Molecular recognition of D-xylose 1-dehydrogenase by a minibinder

This site on D-xylose 1-dehydrogenase mixes greasy side chains with charged groups and loops that present bare backbone. A binder must cover the nonpolar surface while finding partners for the polar atoms it takes out of water. All structures and outcomes here are computed, with each change judged from a predicted interface and none measured.

Target sequence: MSRLSGKRTLITGGTSGIGLATAKSFLAEGARVIITGVNPDSLASARAELGSDVTVLAADSASIEAQRDLAAAVATEYGQLDVAFINAGVSVWQPIEAWTEEAYDRSFAINVKGPYFLIQSLLPVFANPASVVLNTSINAHVGMTNSSVYAATKAAFLSLSRTLSSELIGRGVRFNAVSPGPVETPLYDKLGIPDAYRDQATQAIAASIPLGRFGSPEEVAKAVLYLASDESAWTVGAEIIVDGGRTLNG

Starting binder, 69 residues: SELDEEIKEVIKEVVEAIVNLPNLTPEERAELIQILYEFPESDGDEDYEDTMRAILDRARRLLDKVRSR

Predicted complex (target, then binder):
């Protein structure tokens, strides 16, 4: 049963982690998929892994011109867009005394402003209905040390899921958010970290997670898939927290 | 890559400090665990190199502090 059969989809930040897992899930469910990234090696790796059926584009989230160009490319390839998963971002961690204005501005440019103007540029091509899923974070809710700017960008982005839904539902465009907690990434495998060190590192972090383990990118992708599909047609301006209960421990 | 090897080595050092340094204060232990949280959170970042180097620099300063006493 294909939950996204024939749907024309865009995933930003689709070359690794949650974005890549979501691209694979969307393909398995019958979608056409465009992914973006910025690192040439990661783009090449994603092309090799996903095959010729996926369009892989370079698009810098901090560049408004690049976001406009991406929207134009989507229009050219698809004509209309059924699903967007806005997942590209940065997670910069610094104590408050170490932040520079430049780093602050860059975090907001990538996590908030760029995606905002991408969405604006996509307005002429959104289908009716269309589903936009924003990747936010439990850091919008939990006061983690060193996360002040990152958390602020994710709180701002989470707010957009509600305001843009309210504004655009009359055109059939609905916005929702997925807020992951700690998720396993390919980082440890990519780095070749020995199992003993990986197990100790993950156990130290997992002690704060009620389910006792990291989530997988695929577990987050399942929530994205639900929000992307017509199964969630009555879900508008919502947030799905996928975090193993981490936010319950505050 | 050279950056990836640096990240790998620092993760191993942080784990070793958490496991092997019995005199860590609770605050120092929490800071080291926070470092282990930050690396996977920054995987896939658009500014991967810059964000990873920032974490590396903080991790190294913390490791120097806890090892030097």
């Amino acid at each position: 049963m294909s939950r996204l059969s024939g749907k024309r989809t865009l995933i930003t930040g689709g070359t690794s982690g949650i974005g890549l897992a979501t691209a694979k899930s969307f393909l398995a469910e019958g979608a056409r998929v465009i992914i973006t990234g910025v690192n040439p090696d990661s783009l090449a790796s994603a092309r090799a892994e996903l095959g010729s059926d996926v369009t892989v584009l370079a698009a810098d989230s901090a560049s408004i011109e690049a976001q406009r160009d991406l929207a134009a490319a989507v229009a050219t390839e698809y004509g209309q867009l059924d699903v967007a998963f806005i997942n590209a971002g940065v997670s910069v961690w610094q104590p408050i005394e170490a932040w520079t204005e430049e780093a602050y501005d860059r975090s907001f440019a990538i996590n908030v402003k760029g995606p905002y103007f991408l969405i604006q540029s996509l307005l002429p091509v959104f289908a009716n209905p269309a589903s936009v899923v924003l990747n936010t974070s439990i850091n919008a809710h939990v006061g983690m040390t060193n996360s002040s700017v990152y958390a602020a960008t994710k709180a701002a982005f989470l707010s957009l899921s509600r305001t843009l839904s309210s504004e655009l539902i009359g055109r059939g465009v609905r916005f929702n958010a997925v807020s992951p907690g700690p998720v396993e990434t390919p980082l440890y495998d990519k780095l070749g970290i020995p199992d003993a060190y990986r197990d100790q590192a993950t156990q130290a972090i997992a002690a704060s997670i009620p389910l006792g383990r990291f989530g997988s990118p695929e577990e987050v992708a399942k929530a994205v898939l639900y929000l992307a599909s017509d199964e969630s047609a009555w879900t508008v301006g919502a947030e799905i927290i996928v975090d193993g209960g981490r936010t319950l421990n505050g | 890559s050279e950056l990836d090897e640096e990240i790998k080595e620092v993760i191993k050092e942080v784990v070793e400090a958490i496991v092997n340094l019995p005199n860590l204060t609770p605050e120092e232990r929490a800071e080291l665990i926070q470092i282990l949280y930050e690396f996977p959170e920054s995987d896939g970042d658009e500014d991967y190199e810059d964000t990873m180097r920032a974490i590396l620099d903080r991790a190294r300063r913390l490791l120097d502090k806890v090892r030097s006493r």

The binder has three helices. Helix 1 lies along the target's Leu191, Ile193 and Tyr197. Helix 2 runs past the target's Ile205 and Trp93, an acidic loop reaches toward its Ser61 and Arg106, and helix 3 returns beside its Val92. Each round alters the parent, the best design so far, and is compared with it. Only binder residues are changed.

Round 1. With E41T, E46F and D47E installed, the binder is predicted to be inferior. Phenylalanine at 46 still meets the target's Val38 but cannot make glutamate's hydrogen bonds to Ser61. Thr41 loses touch with the target's Trp93, while Glu47 keeps the salt bridge to Arg106 but lies near the like-charged Asp60. Any of the three may contribute, and the parent stays.

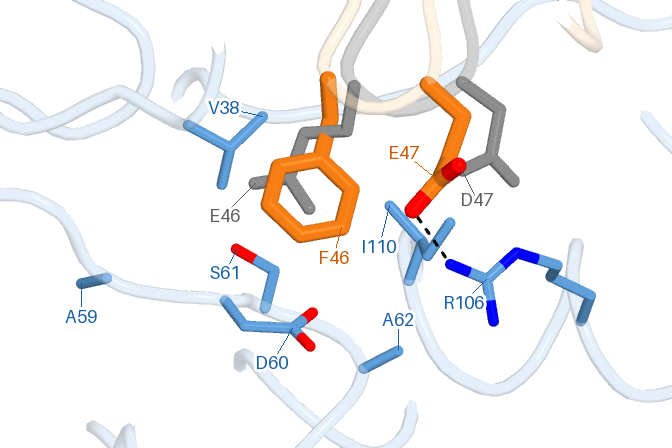
E46F and D47E near the target's Val38, Asp60, Ser61 and Arg106, with old side chains gray, new ones orange and target residues blue. The close-ups each come from a single predicted structure, whose polar contacts are dashed; the text goes by what most predictions agree on, which may be fewer bonds.

Round 2. Once I11S is adopted, the binder is expected to bind far more loosely, and it can no longer be placed reliably on the target. Ile11 of helix 1 rests against the target's Tyr188 and Ile193. Small, polar serine presumably leaves this hydrophobic patch unfilled.

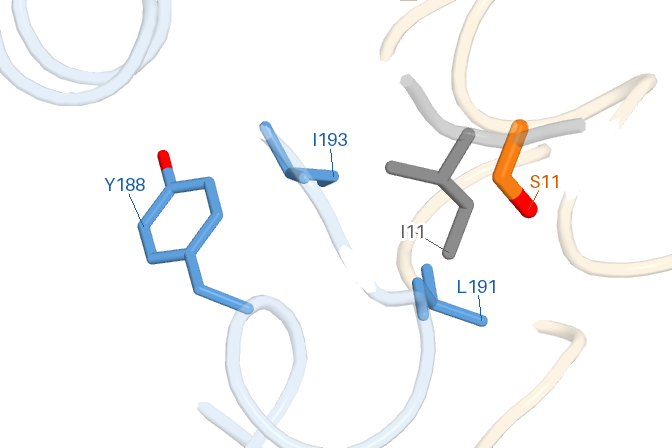
I11S beside the target's Tyr188, Leu191 and Ile193.

Round 3. Predicted affinity following V15A and Y37L falls steeply. Val15 of helix 1 fits against the target's Tyr197, Gln200 and Ala201, whereas alanine only grazes the first two. On helix 2, Leu37 keeps the target's Pro182 and Ile205 and adds Phe214, but gives up Trp93 and Met144. Both side chains shrink, and this round cannot divide the cost between them.

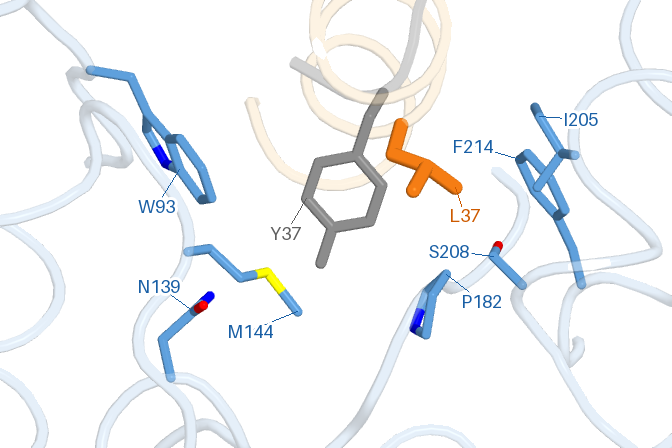
Y37L among the target's Trp93, Met144, Pro182, Ile205 and Phe214.

Round 4. With E41L, E46L and Y48W in place, the model gives a poorer binder. Leu46 retains only the target's Val38, forfeiting the hydrogen bonds to Ser61 and Gly89. Leu41 leaves the target's Trp93, and Trp48, like the tyrosine before it, merely brushes Leu187. The added grease seems to find no new surface to repay the lost polar bonds.

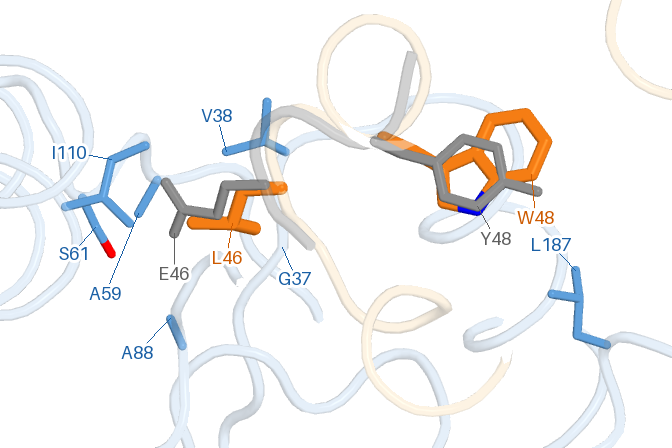
E46L and Y48W with the target's Val38, Ser61, Ile110 and Leu187.

Round 5. Once D43I, D47I and Y48L are introduced, the binder is predicted to hold more loosely. Asp43 of helix 2 hydrogen bonds to the target's Thr185 and Leu187 backbone and pairs with Lys190; isoleucine does none of this. Ile47 trades the salt bridge to the target's Arg106 for contact with Val92. Leu48 reaches the target's Ala103 and Arg106, but the binder settles differently and helix 1 loses contacts with Leu191 and Ile193. The aspartates may help fix its orientation.

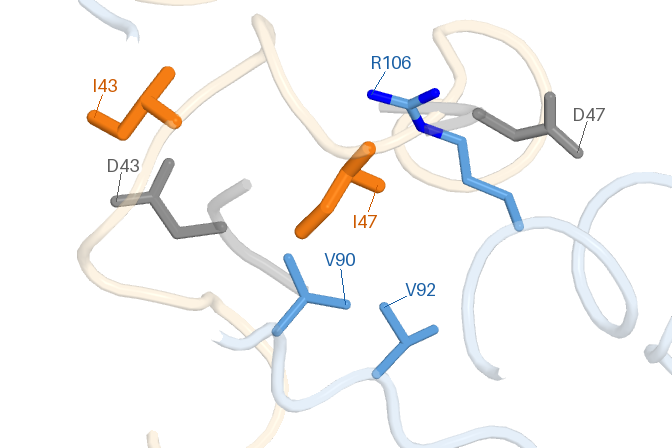
D43I and D47I with the target's Val90, Val92 and Arg106, the old binder overlaid on the new pose.

Round 6. Modelled affinity following D4W and Q34L decreases. Position 4 of helix 1 moves from the target's Leu191 to Leu187, and leucine at 34 of helix 2 cannot replace glutamine's hydrogen bond to the Thr145 backbone. The binder repositions, and its Leu36 leaves the target's Ala201. Either the added bulk or the lost bond could be responsible.

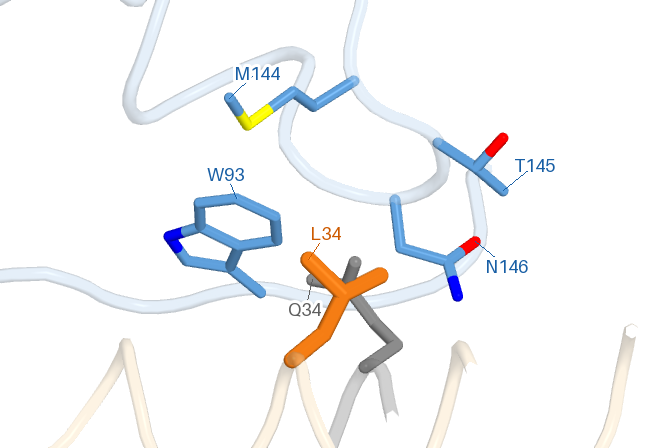
Q34L near the target's Trp93, Met144, Thr145 and Asn146.

Round 7. With K8E, E41T and E46N installed, the binder is computed to be far inferior and has no dependable bound arrangement. In the parent, Lys8 of helix 1 lies across the target's Leu191 and Ile193 and donates a hydrogen bond to the Gly192 backbone, which glutamate's carboxylate cannot do. The parent's contacts from Glu41 to Trp93 and from Glu46 to Ser61 are also at stake, so the cause remains open.

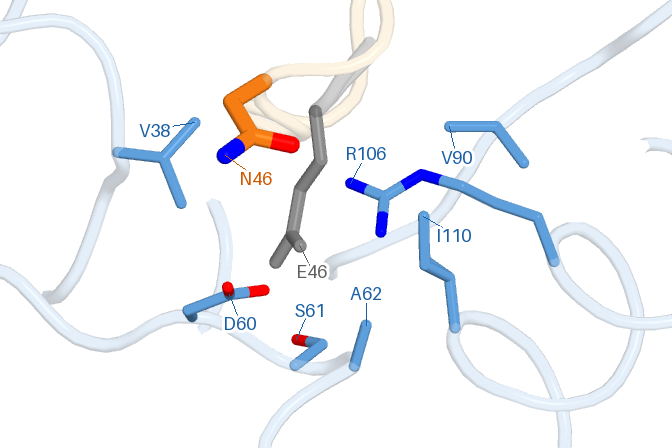
E46N near the target's Val38, Asp60 and Ser61, the variant overlaid on the parent's pose.

Round 8. Once K12I is adopted, the binder is expected to bind more tightly. Both residues at this helix 1 position lean on the target's Tyr197. The partner is unchanged, but a compact, uncharged side chain plausibly suits an aromatic ring better than flexible lysine does. This variant becomes the parent.

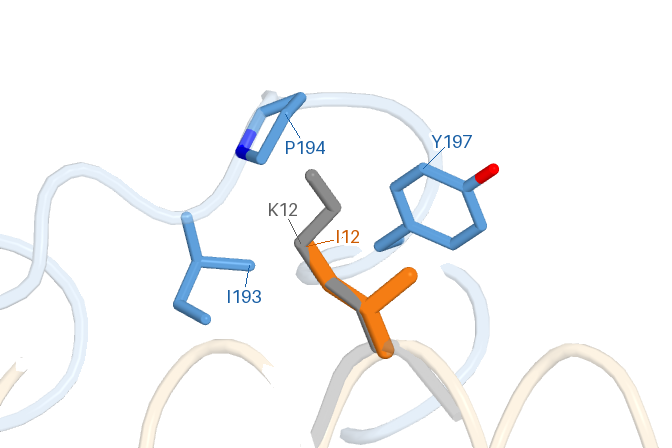
K12I beside the target's Ile193, Pro194 and Tyr197.

Round 9. Predicted affinity following E16D is maintained. Glu16 of helix 1 hydrogen bonds to the target's Tyr197, which the shorter aspartate scarcely reaches. That bond may be worth little, or a new contact between the binder's Val19 and the target's Gln200 may compensate. The parent keeps Glu16.

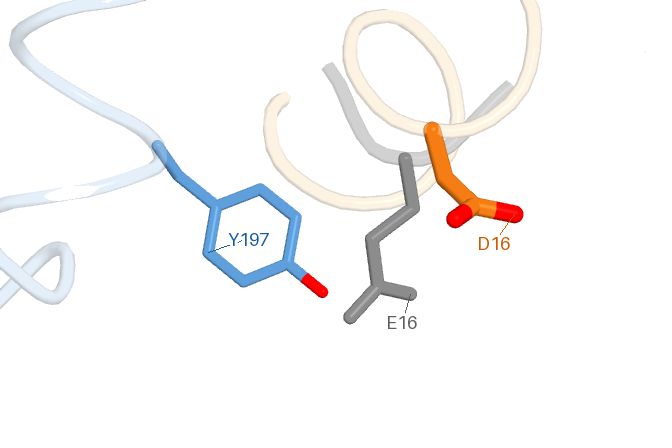
E16D beside the target's Tyr197.

Round 10. With E38R installed, the binder is predicted to be roughly equivalent. Glu38 of helix 2 lies against the target's Trp93 and hydrogen bonds to Asn146. Arginine stays on Trp93 and bonds to the Ser91 backbone instead, while the binder's Ser42 loses its own bond there. A long polar side chain of either charge apparently serves, and the change is not kept.

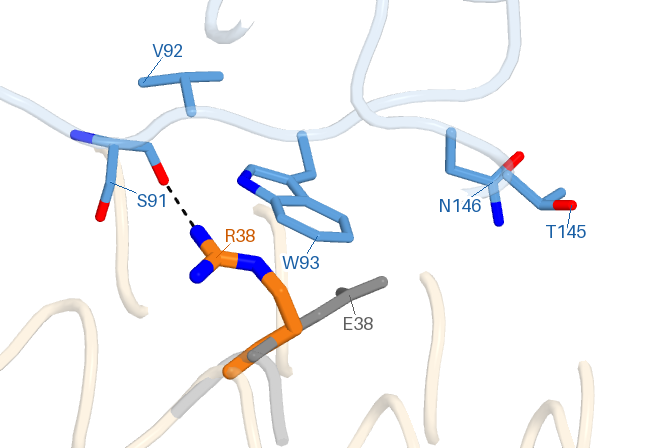
E38R among the target's Ser91, Trp93 and Asn146.

Round 11. Once K8D and I12V are introduced, modelled binding is far looser, with no trustworthy placement on the target. Aspartate lacks both lysine's reach over the target's Leu191 and Ile193 and its donor for Gly192, while valine offers Tyr197 less surface. Both variants with an acid at 8 fare very badly, which suggests that Lys8 matters, though neither isolates it.

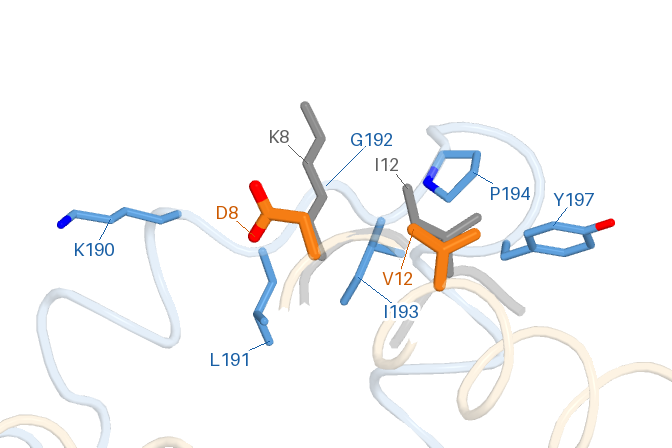
K8D and I12V along the target's Leu191, Gly192, Ile193 and Tyr197.

Round 12. Computed affinity following S42A and D50F increases. Asp50 of helix 3 has no lasting contact, whereas phenylalanine nestles among the target's Val90, Val92, Ala103 and Arg106. Ala42 surrenders serine's hydrogen bonds to the target's Ser91. The newly covered nonpolar surface is the likelier source of the gain, but the changes are not tested apart. Both pass to the new parent.

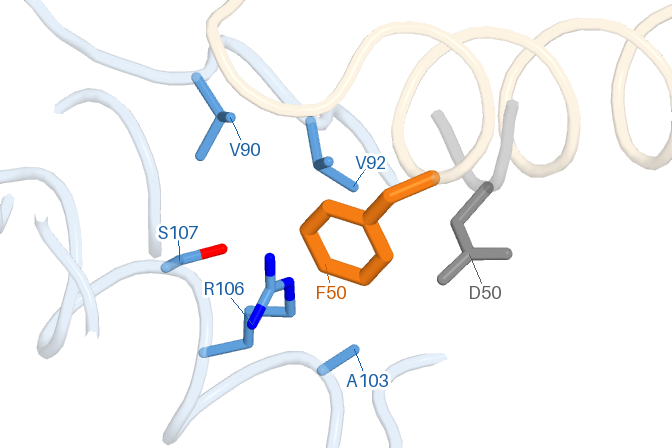
D50F with the target's Val90, Val92, Ala103 and Arg106.

Round 13. With I33L in place, the model gives a comparable binder. Either isomer at this helix 2 position touches the target's Ala204, so the contact seems indifferent to branching. Ile33 stays.

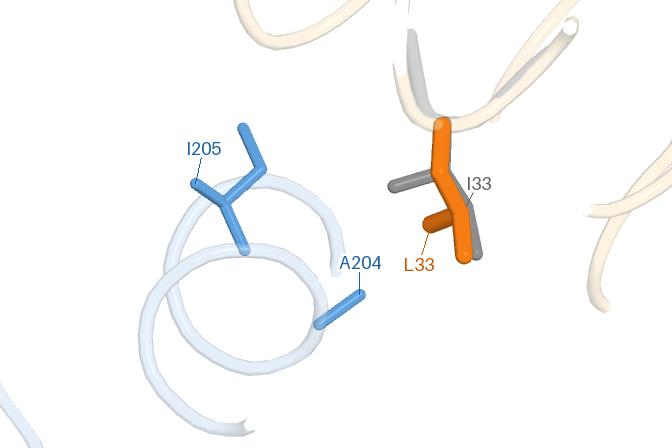
I33L beside the target's Ala204 and Ile205.

Round 14. Once A54P is adopted, the binder is predicted to bind more tightly. Ala54 of helix 3 makes a backbone hydrogen bond to the target's Gln94, and proline instead sets its ring against that residue. On helix 2, the binder's Tyr37 regains the target's Met144 and Glu38 regains Asn146, while Gln34 loses Asn146 and Trp93. Proline may favorably restrain the backbone, but the contacts give no clear explanation. The change is carried forward.

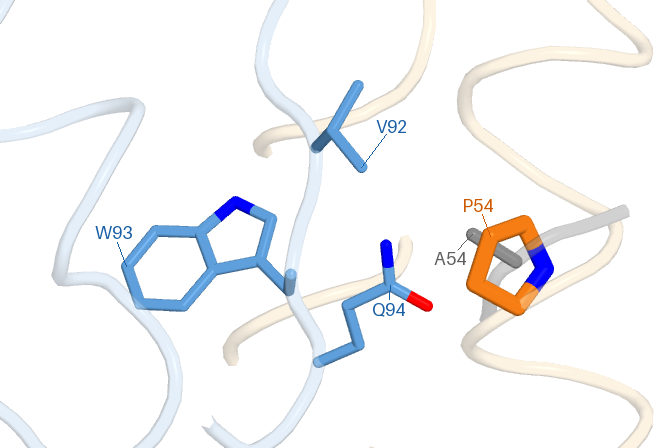
A54P beside the target's Val92, Trp93 and Gln94.

Round 15. Modelled affinity following E16D, now in the current parent, is about the same. Aspartate again falls short of a hydrogen bond to the target's Tyr197, while the binder's Ile12 picks up Ile193 and Pro194. The repeat suggests that this bond is dispensable. The parent is unchanged.

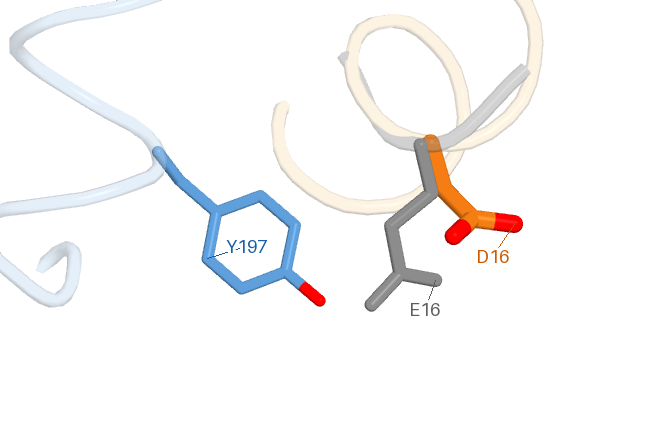
E16D next to the target's Tyr197.

Round 16. With E41D, D45S and T51A installed, the binder is predicted to be superior. Glu41 only rests against the target's Trp93, whereas aspartate also hydrogen bonds to it and to Ser91. In the loop, Asp45 bonds to the target's Thr15, Ser16 and Ser42; serine instead meets Val90 and the Ser91 backbone. Ala51 eases away from the target's Val90 and Ser91, and the binder's Glu46 recovers its backbone bond to Gly89. Together the smaller residues may seat this region better, and all three join the parent.

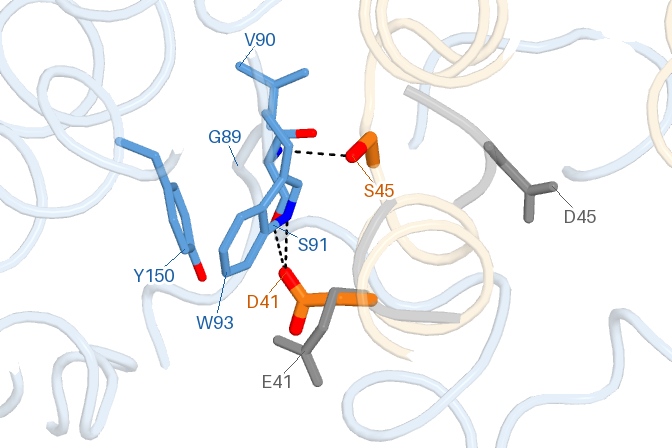
D45S and E41D with the target's Val90, Ser91 and Trp93, the old binder overlaid on the new pose.

Round 17. Once I7V and E46R are introduced, the binder is expected to bind far more loosely. Val7 still touches the target's Leu191, although the neighboring Lys8 loses Ile193. Arg46 turns glutamate's apparent repulsion from the target's Asp60 into a salt bridge, yet it drops the hydrogen bonds to Ser61 and approaches the positive Arg106. Those bonds may outweigh the new ion pair, though I7V could share the cost.

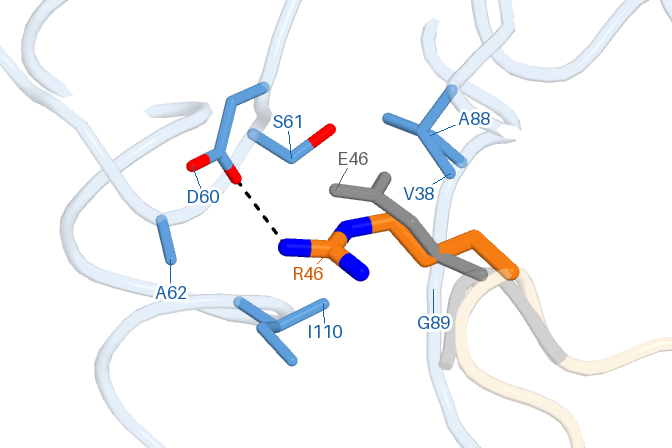
E46R among the target's Val38, Asp60, Ser61 and Ile110.

Round 18. Predicted affinity following Y37L alone is essentially maintained. Leucine loses the target's Trp93 but still meets Met144, Pro182 and Ile205, so an aromatic ring seems unnecessary. This points to V15A as the main liability in round 3, although the parent there was different. Tyr37 stays.

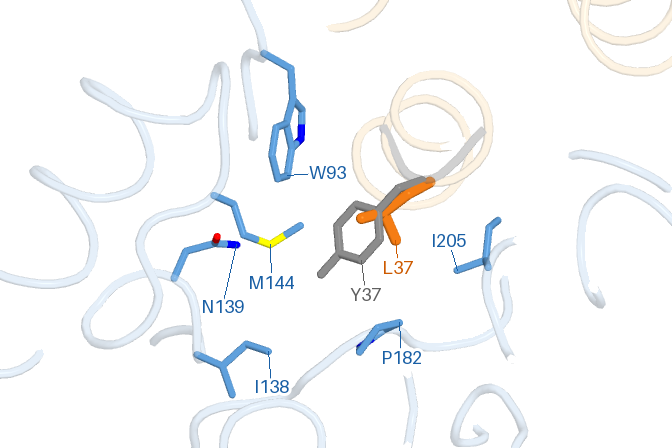
Y37L among the target's Trp93, Met144, Pro182 and Ile205.

The best design is the one from round 16, carrying K12I, E41D, S42A, D45S, D50F, T51A and A54P. Its interface is modelled with confidence, and it is predicted to bind far better than the starting binder.

Final sequence: SELDEEIKEVIIEVVEAIVNLPNLTPEERAELIQILYEFPDADGSEDYEFAMRPILDRARRLLDKVRSR

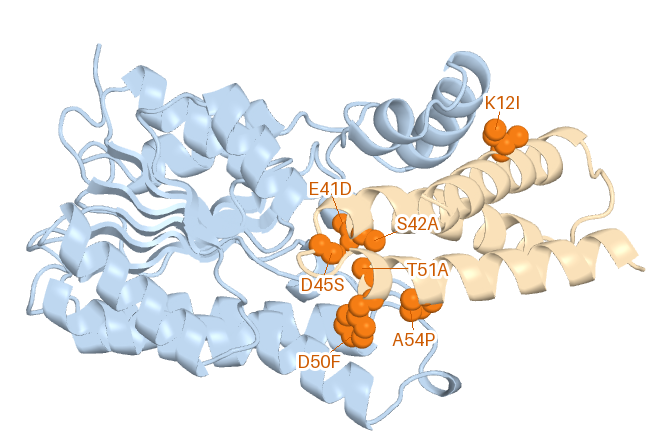
The final complex, target pale blue and binder pale orange, with side chains that differ from the start as orange spheres.

For this target, the predictions favor a hydrophobic face on helix 1, with the binder's Ile11, Ile12 and probably Val15 covering the target's stretch from Tyr188 to Ala201. Beside them, Lys8 offers a long chain and a backbone-seeking donor. Binder position 37 takes tyrosine or leucine against the target's Pro182 and Ile205. On helix 3, the favored designs put Phe50 by the target's Val90 and Val92, and Pro54 against Gln94.

Between these patches, the predictions favor well-placed polar groups, although the evidence comes from combined changes. The binder's Asp41 and Ser45 serve the target's loop from Val90 to Trp93, Asp43 serves Thr185 and Lys190, Glu46 serves Ser61, and Asp47 serves Arg106. Binder positions 16, 33 and 38 tolerate the substitutions tried. The predictions argue against shrinking 11 or 15, placing an acid at 8, or exchanging the hydrogen-bonding residues at 34, 43 and 47 for hydrophobic ones. They also argue against replacing Glu46, since every variant lacking it fares worse, even one that pairs it with an opposite charge.